Mutating a nanobody against a CENP-V/GFA domain-containing protein

The starting design is a nanobody that meets its target, a CENP-V/GFA domain-containing protein, with both its framework and its binding loops (CDRs). All structures and outcomes here are computed predictions, not assay results.

Target: MESIKNGSCLCKEVHYQLEGDFDCFYLCHCSYCQKDTGSAHSANLFSSNSRLKWTKGESYVRTFTLPSTRHVKSFCSKCGSALPSIQNNGELLVIPAGSLDTPITIKPNAHLFTDSRADWDNKLEALDSFTGLPS

Starting design: EVQLVESGGGLVQAGGSLRLSCAASGFDTSGYSRYWYRQAPGKEREWVAAITSKGITEYADSVKGRFTISRDNSKNTVYLQMNSLKPEDTAVYYCNVARFTYDSGPKAYWGQGTQVTVSS

Here is the predicted structure of the unmutated complex.
């Protein structure tokens, strides 16, 4: 039983649909993923058997491949937010978790490249938490 | 060939208990997290429980306090102890493991499932 999953970019000018299931979900802390996201890690779902369809704004989708690496980023040219990319000669779909509008029903499998983790990316759950901005 | 085989399902009255097992073969899962999912007829598959290679456990809210995940790495096996079963727990239960290698990239493995039926 395959489900339909929907996603979009920040500005909503790009929409996509996935038909299929996710294989796994990883949180990558390598330096390329830190630069790519401007954050501690990327969060990507992976699928080898899903079909990607751009339902709106395909002309705004851009793909960058970092030379001499396997690092690929697809994004909206209007707002910059991350979007799914096709990698490994078409055999692998990589989906930024934050681009999905449909709830994700699988759990992250592991953190990757923790040796490259930013110094500030430790024990973050021990920080004070606010449900909104603090008063 | 990697295989995961679930066992231990069956029919049980509400309030009863069952213990599920999932034996893996074809690779050593001791370094990887192990997962239980379930799927009721006409519903999407949902996560139930996880256990890391170091024994850290996590549970879905709907089963917390009633289900316990454990593992025996010497048998390459993960378990789900299900207590205080409710009719809402009726589903096919699946075990899952994933690995990521430089050569093959990410790969997930699923068992064929074991039926758990809880009667009122």
């Amino acid at each position: 039983m395959e489900s339909i999953k929907n996603g979009s970019c920040l500005c909503k000018e790009v929409h996509y649909q996935l038909e299929g299931d996710f294989d796994c979900f990883y949180l990558c802390h390598c330096s390329y993923c830190q630069k790519d996201t401007g954050s501690a890690h990327s969060a990507n779902l992976f699928s080898s058997n899903s079909r990607l369809k751009w339902t709106k704004g395909e002309s705004y989708v851009r793909t960058f491949t970092l030379p001499s690496t396997r690092h690929v980023k697809s994004f909206c040219s209007k707002c910059g937010s991350a979007l799914p990319s096709i990698q490994n000669n078409g055999e692998l779909l990589v989906i930024p978790a934050g681009s999905l509008d449909t709830p994700i029903t699988i759990k992250p499998n592991a953190h990757l490249f923790t040796d490259s983790r930013a110094d500030w990316d430790n024990k973050l759950e021990a920080l004070d938490s606010f449900t909104g901005l603090p008063s | 060939e990697v295989q995961l085989v679930e066992s231990g399902g069956g029919l049980v009255q509400a309030g009863g208990s069952l213990r599920l097992s999932c034996a893996a073969s074809g690779f050593d899962t001791s370094g990887y997290s192990r997962y239980w999912y379930r799927q009721a007829p006409g519903k999407e598959r949902e996560w139930v429980a996880a256990i890391t290679s170091k024994g850290i456990t996590e549970y879905a809210d709907s089963v917390k306090g009633r289900f316990t995940i454990s593992r025996d790495n010497s048998k390459n096996t993960v378990y789900l102890q299900m207590n205080s079963l409710k009719p809402e727990d009726t589903a096919v239960y699946y075990c899952n493991v994933a690995r990521f290698t430089y050569d093959s990239g990410p790969k997930a493995y699923w068992g064929q499932g074991t039926q758990v039926t809880v009667s009122s």

Numbering is sequential along each chain and follows no antibody scheme. The binder's CDR3 rests Phe100 and Pro106 on a hydrophobic patch of target Cys24, Tyr26, Phe46, Leu92 and Leu112. Binder Tyr35, Tyr37, Trp47 and Glu58 hold a target loop, Ile106 to Asn109. Every mutation is in the binder, and each variant is built from and compared with the parent, the best design so far.

1. Pro106Gln replaces the CDR3 proline lying against target Cys24, Phe46 and Leu92. This variant is predicted to lose much of its affinity. No reliable bound structure emerges, perhaps because a flexible, polar glutamine substitutes poorly for a rigid, nonpolar ring.

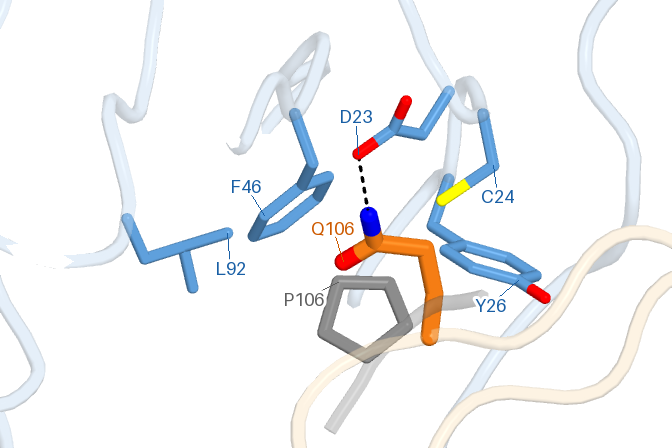
Pro106Gln, with the old side chain gray, the new one orange, and target residues including Cys24, Phe46 and Leu92 blue. Throughout, dashed lines are the polar contacts of just the one model drawn; the discussion ignores those that don't recur across predictions.

2. Ser33Asn+Tyr102Trp alters a CDR1 serine grazing target Asn109 and a CDR3 tyrosine grazing target Arg70 and Phe113. With these mutations, predicted affinity decreases sharply. The binder cannot be placed with confidence, and such light original contacts do not explain why.

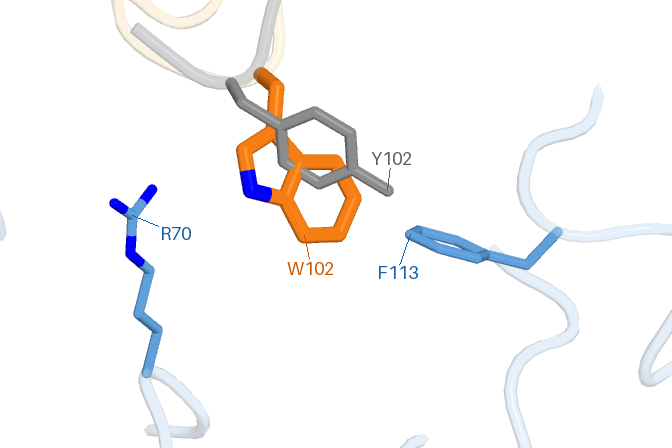
Tyr102Trp beside target Arg70 and Phe113.

3. Tyr35Asn+Pro106Ile changes the proline on the patch and a CDR1 tyrosine that hydrogen-bonds to the backbone of target Pro108 and Asn109. Should both be made, recognition is expected to deteriorate severely. The complex becomes uncertain. Isoleucine is nonpolar, so losing either proline's shape or tyrosine's bulk may be responsible.

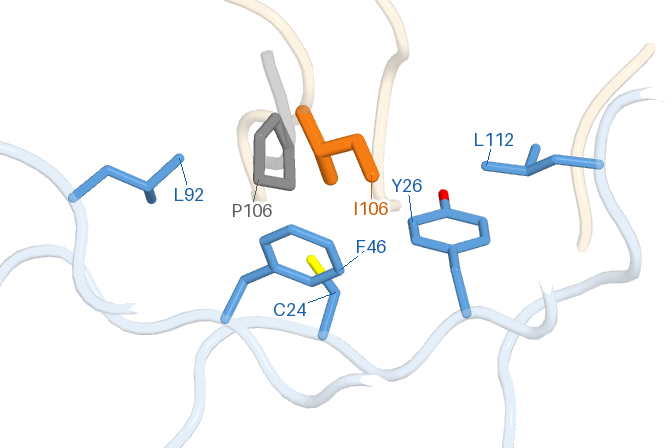
Pro106Ile beside target Cys24, Phe46 and Leu92.

4. Glu58Gly+Arg99Gly+Phe100Lys changes three contacts with the target: a salt bridge to Lys107, a light touch on Tyr26, and packing against Tyr26, Phe46 and Leu112, respectively. If the binder takes these on, its modelled engagement is greatly impaired. No convincing pose remains. Burying a charge is costly and glycines loosen the backbone, but the effects cannot be separated.

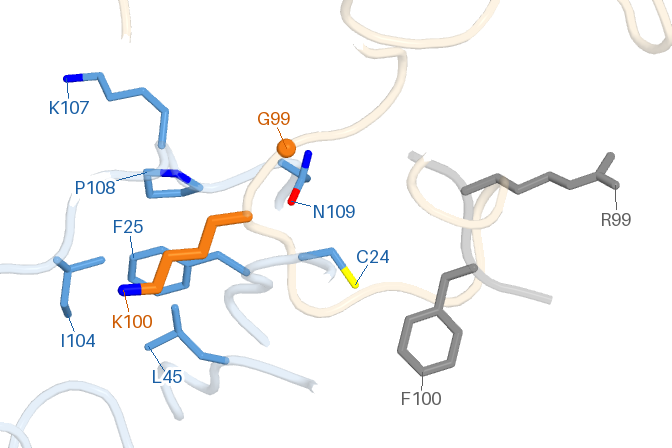
Arg99Gly+Phe100Lys laid onto the parent's pose, near target Cys24, Phe25 and Asn109.

5. Tyr35Gly removes the side chain that reaches the backbone of target Pro108 and Asn109. The variant is expected to lose affinity heavily. It has no dependable placement, suggesting that this position needs some bulk to fill the space beside the target loop.

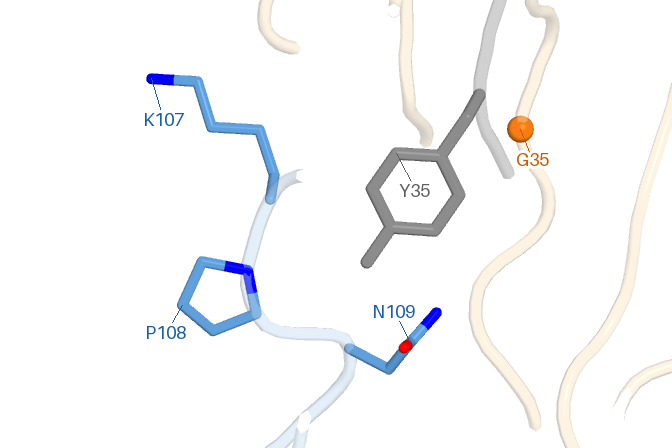
Tyr35Gly beside target Lys107, Pro108 and Asn109.

6. Glu58Tyr exchanges the CDR2 acid paired with target Lys107 for a neutral aromatic ring. This variant loses a great deal of predicted affinity. Its bound position is unresolved, plausibly because tyrosine is bulkier and cannot balance the lysine's charge.

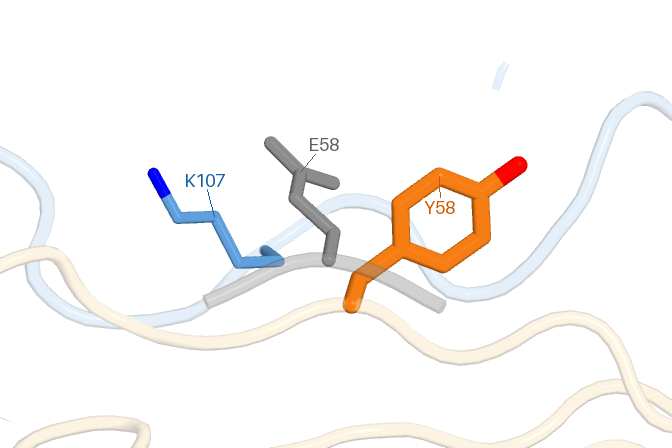
Glu58Tyr beside target Lys107.

7. Ala98Asn+Phe100Leu changes the phenylalanine on the patch and a CDR3 alanine that brushes target Cys24, Tyr26 and Asn109. With this pair, computed affinity decreases steeply. No trustworthy complex results. A polar amide may sit badly beside the patch, although leucine could also contribute.

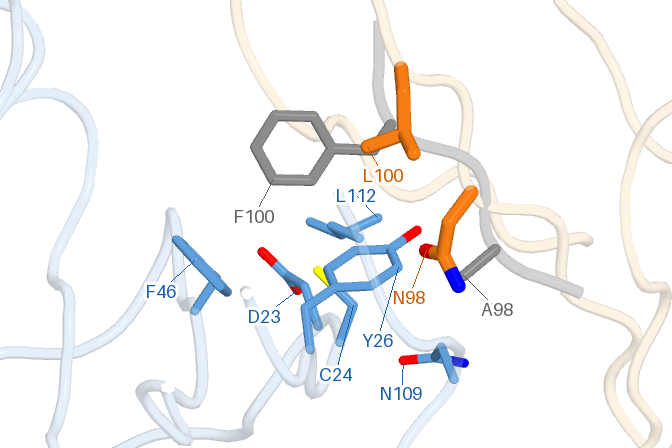
Ala98Asn+Phe100Leu beside target Cys24, Tyr26, Phe46 and Leu112.

8. Tyr35Ile+Phe100Ile replaces two aromatics, one bonded to the target loop's backbone and one lying on target Tyr26, Phe46 and Leu112. Should both be made, recognition is predicted to improve, and this variant becomes the parent. Ile35 only grazes target Lys107 and Asn109, while Ile100 keeps target Tyr26 and Leu112. Binder Pro106 leaves target Cys24. Framework Glu44 gains a hydrogen bond to target Ser3 and a salt bridge to target Lys5, though it nears the target's like-charged Asp21. The smaller hydrophobic side chains may let the binder settle differently, but neither can be credited alone.

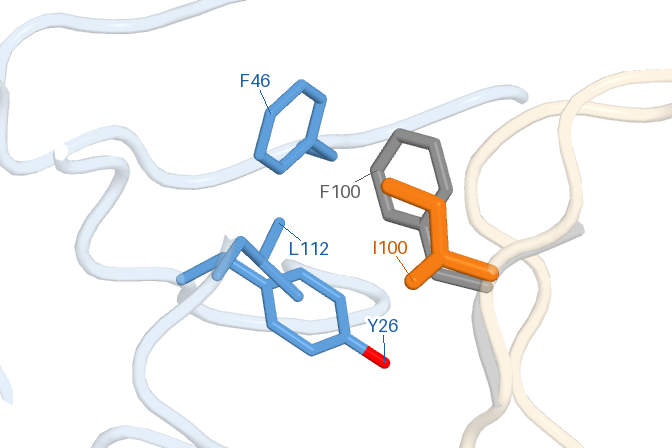
Phe100Ile beside target Tyr26, Phe46 and Leu112.

9. Ser33His+Arg99Leu changes residues that skim target Asn109 and Tyr26, respectively. If the binder adopts both, its predicted engagement is badly impaired. No clear binding arrangement appears. Histidine may crowd the target loop, but the contacts leave the cause open.

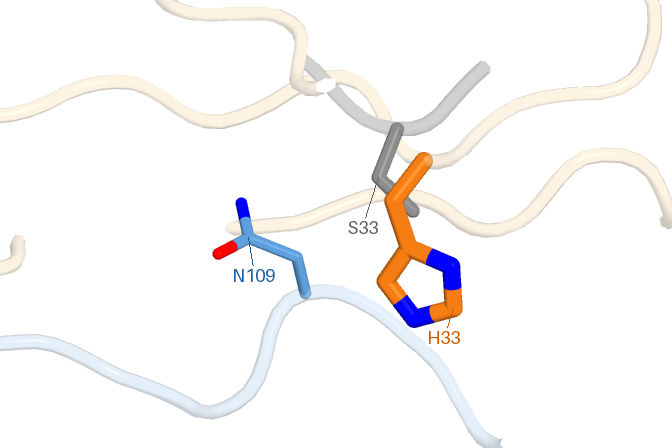
Ser33His beside target Asn109.

10. Ala108Arg puts a long, positive side chain where a CDR3 alanine rests against target Asp23. The variant is predicted to lose substantial affinity. Despite the opposite charges, no credible pose results, so the site may lack room for arginine.

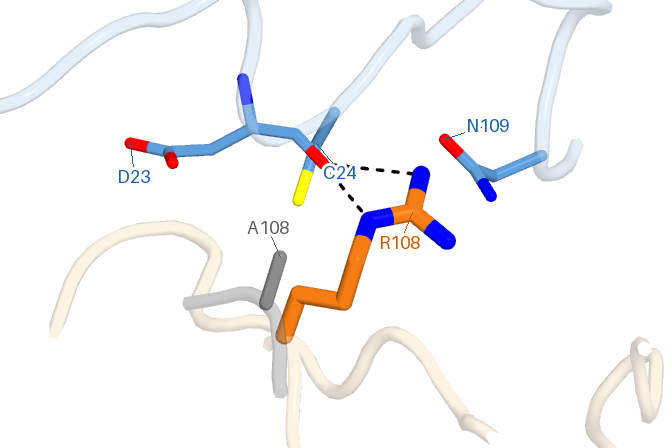
Ala108Arg beside target Asp23, Cys24 and Asn109.

11. Arg99Ser+Ile100Trp shrinks a residue skimming target Tyr26 and enlarges one pressed against target Tyr26 and Leu112. This variant roughly keeps its predicted affinity, and the parent stays. Trp100 holds both contacts and adds target Phe46, while binder Tyr102 comes off target Phe113. The gain and loss may cancel.

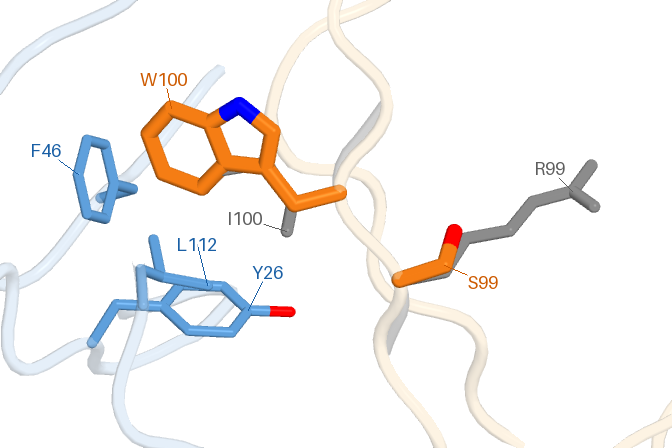
Arg99Ser+Ile100Trp beside target Tyr26, Phe46 and Leu112.

12. Arg99Gln+Pro106Asp changes the arginine near target Tyr26 and the proline now lying on target Phe46 and Leu92. With both mutations, expected affinity decreases drastically. The binder finds no definite position. A charge on the hydrophobic patch is the likelier cause, though this pair does not isolate it.

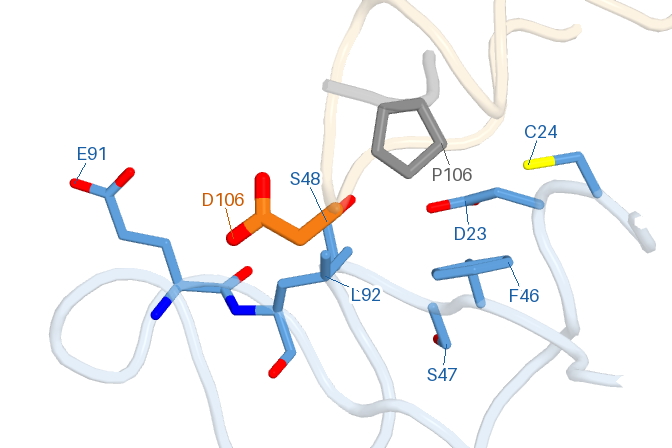
Pro106Asp laid onto the parent's pose, near target Phe46, Glu91 and Leu92.

13. Glu58Asp shortens by one carbon the acid that lies against target Lys107 and forms a salt bridge with it. Should it be made, modelled recognition improves, making this the new parent. Asp58 keeps both interactions, so the contacts do not explain the gain. A shorter side chain may give up less freedom on binding.

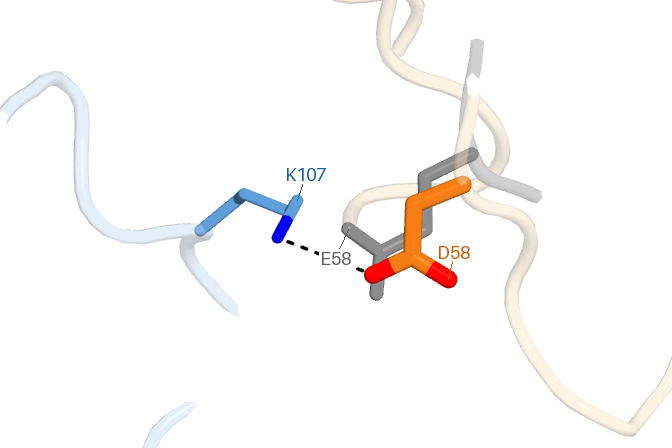
Glu58Asp beside target Lys107.

14. Ala98Pro+Ile100Phe+Tyr102Glu changes three CDR3 residues. On the target, the alanine brushes Cys24, Tyr26 and Asn109, the isoleucine meets Tyr26 and Leu112, and the tyrosine leans on Phe113. If the binder takes on all three, its computed engagement is strongly impaired. Pro98 presses on target Asn109, Phe100 keeps isoleucine's partners, and Glu102 trades target Phe113 for a backbone hydrogen bond to target Arg70. Binder Pro106 gains target Tyr26, but framework Tyr37 and Glu44 lose their bonds to target Lys107 and Lys5. A reshaped CDR3 may displace the framework.

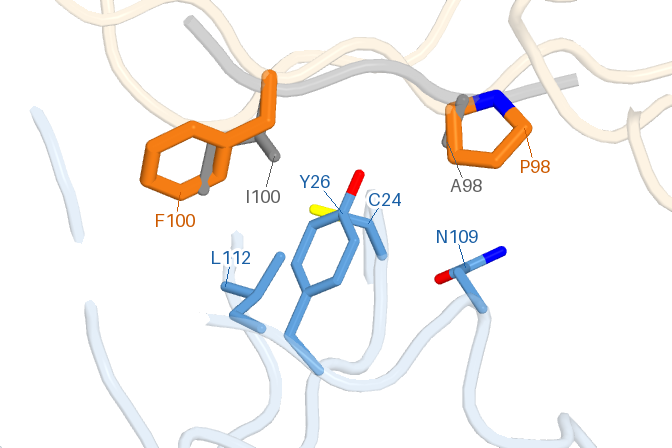
Ala98Pro+Ile100Phe beside target Tyr26, Asn109 and Leu112.

15. Asp58Glu+Asn96Phe lengthens the acid paired with target Lys107 and replaces a CDR3 asparagine grazing target Asn109. The variant is expected to lose much of its affinity. Phe96 meets target Asp23, and CDR3 adds packing on target Tyr26 and Asn109. However, Glu58 has no lasting contact, and framework bonds to target Lys5, Thr105 and Lys107 disappear. Since glutamate formed the salt bridge earlier, the bulky phenylalanine may be shifting the binder.

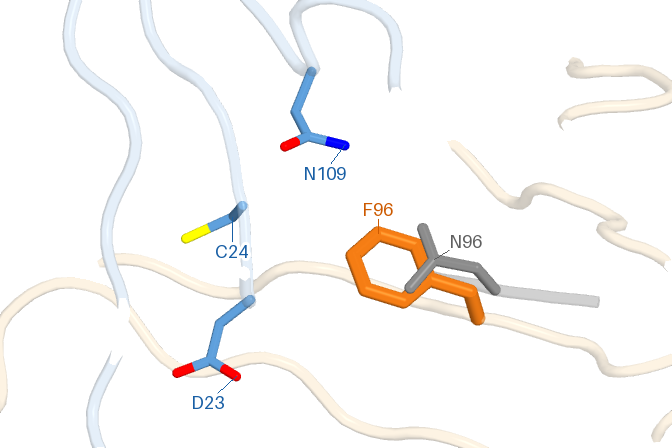
Asn96Phe beside target Asp23, Cys24 and Asn109.

16. Pro106Asp, now alone, replaces the ring resting on target Phe46 and Leu92. This variant suffers a large loss of predicted affinity. No reliable complex emerges, so aspartate is sufficient for the damage, probably by placing charge on a nonpolar surface and freeing the loop's backbone.

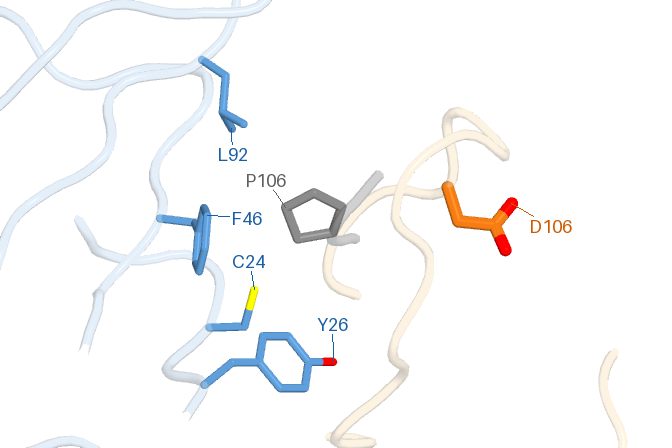
Pro106Asp laid onto the parent's pose, near target Cys24, Tyr26, Phe46 and Leu92.

17. Ser33Gly+Ala98Val+Arg99Tyr changes three light contacts with the target: the serine's with Asn109, the alanine's with Cys24, Tyr26 and Asn109, and the arginine's with Tyr26. With these mutations, predicted affinity increases, and the variant becomes the parent. Val98 fits against target Cys24 and Tyr26, while Gly33 and Tyr99 make no persistent contact. Binder Ile35 settles on target Asn109, and binder Asn96 and Trp110 hydrogen-bond to target Asp23. Binder Tyr37 loses its bond to target Lys107, and binder Pro106 leaves target Leu92. Valine may fill a gap, though its contribution is not isolated.

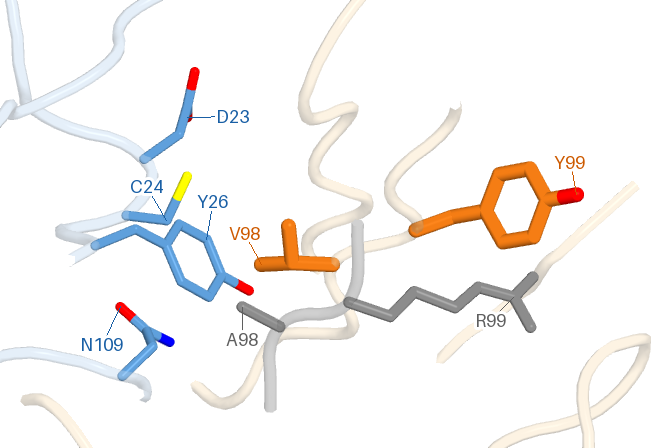
Ala98Val+Arg99Tyr beside target Asp23, Cys24 and Tyr26.

18. Ser104Ala removes a hydroxyl from a CDR3 residue skimming target Asn88 and Leu92. The variant is predicted to keep about the affinity of the parent, which is retained. Ala104 brushes the same residues and target Arg70, suggesting that the hydroxyl matters little.

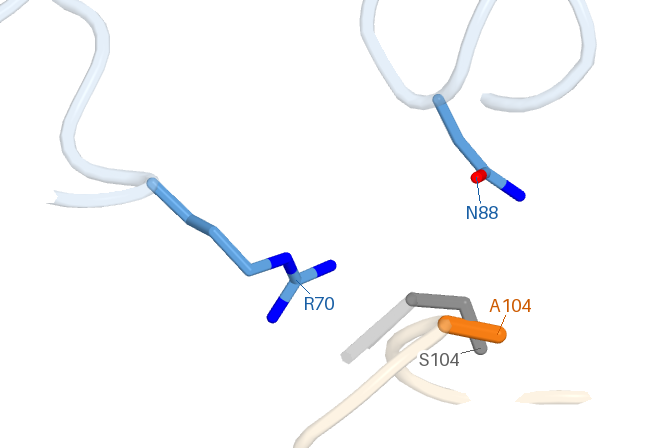
Ser104Ala beside target Arg70 and Asn88.

The best design overall is variant 17, which carries Ser33Gly+Tyr35Ile+Glu58Asp+Ala98Val+Arg99Tyr+Phe100Ile. It is predicted to bind far better than the starting design, and its interface is modelled with confidence.

Final design: EVQLVESGGGLVQAGGSLRLSCAASGFDTSGYGRIWYRQAPGKEREWVAAITSKGITDYADSVKGRFTISRDNSKNTVYLQMNSLKPEDTAVYYCNVVYITYDSGPKAYWGQGTQVTVSS

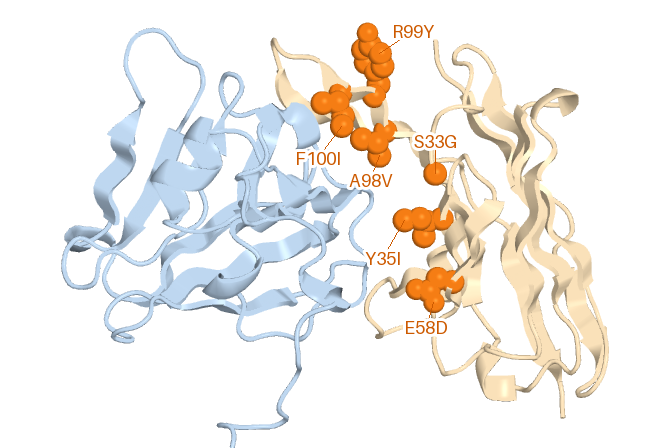
The final complex, with the target pale blue, the binder pale orange, and side chains that differ from the start as orange spheres.

The predictions favor a binder that covers the target's hydrophobic patch with nonpolar CDR3 side chains: Val98 on target Cys24 and Tyr26, Ile100 on target Tyr26 and Leu112, and Pro106 on target Cys24, Tyr26 and Phe46. Nearby, binder Tyr102 lays its ring on target Phe113. Position 100 also accepts tryptophan alongside Arg99Ser, whereas every variant lacking Pro106 fares far worse.

At the target loop, they favor a hydrophobic side chain at binder position 35 and an acid at 58, preferably aspartate, facing target Lys107. Framework Tyr37 and Trp47 cover target Ile106, and framework Glu44 and Arg45 pair with target Lys5 and Asp21. Target Asp23 is best met by hydrogen bonds from binder Asn96 and Trp110, with a small residue at 108.

The predictions argue against polar or charged residues on the patch, glycine at 35, tyrosine at 58 and arginine at 108. Larger residues at 33 and 96 also look unfavorable, although that evidence comes only from combined mutations.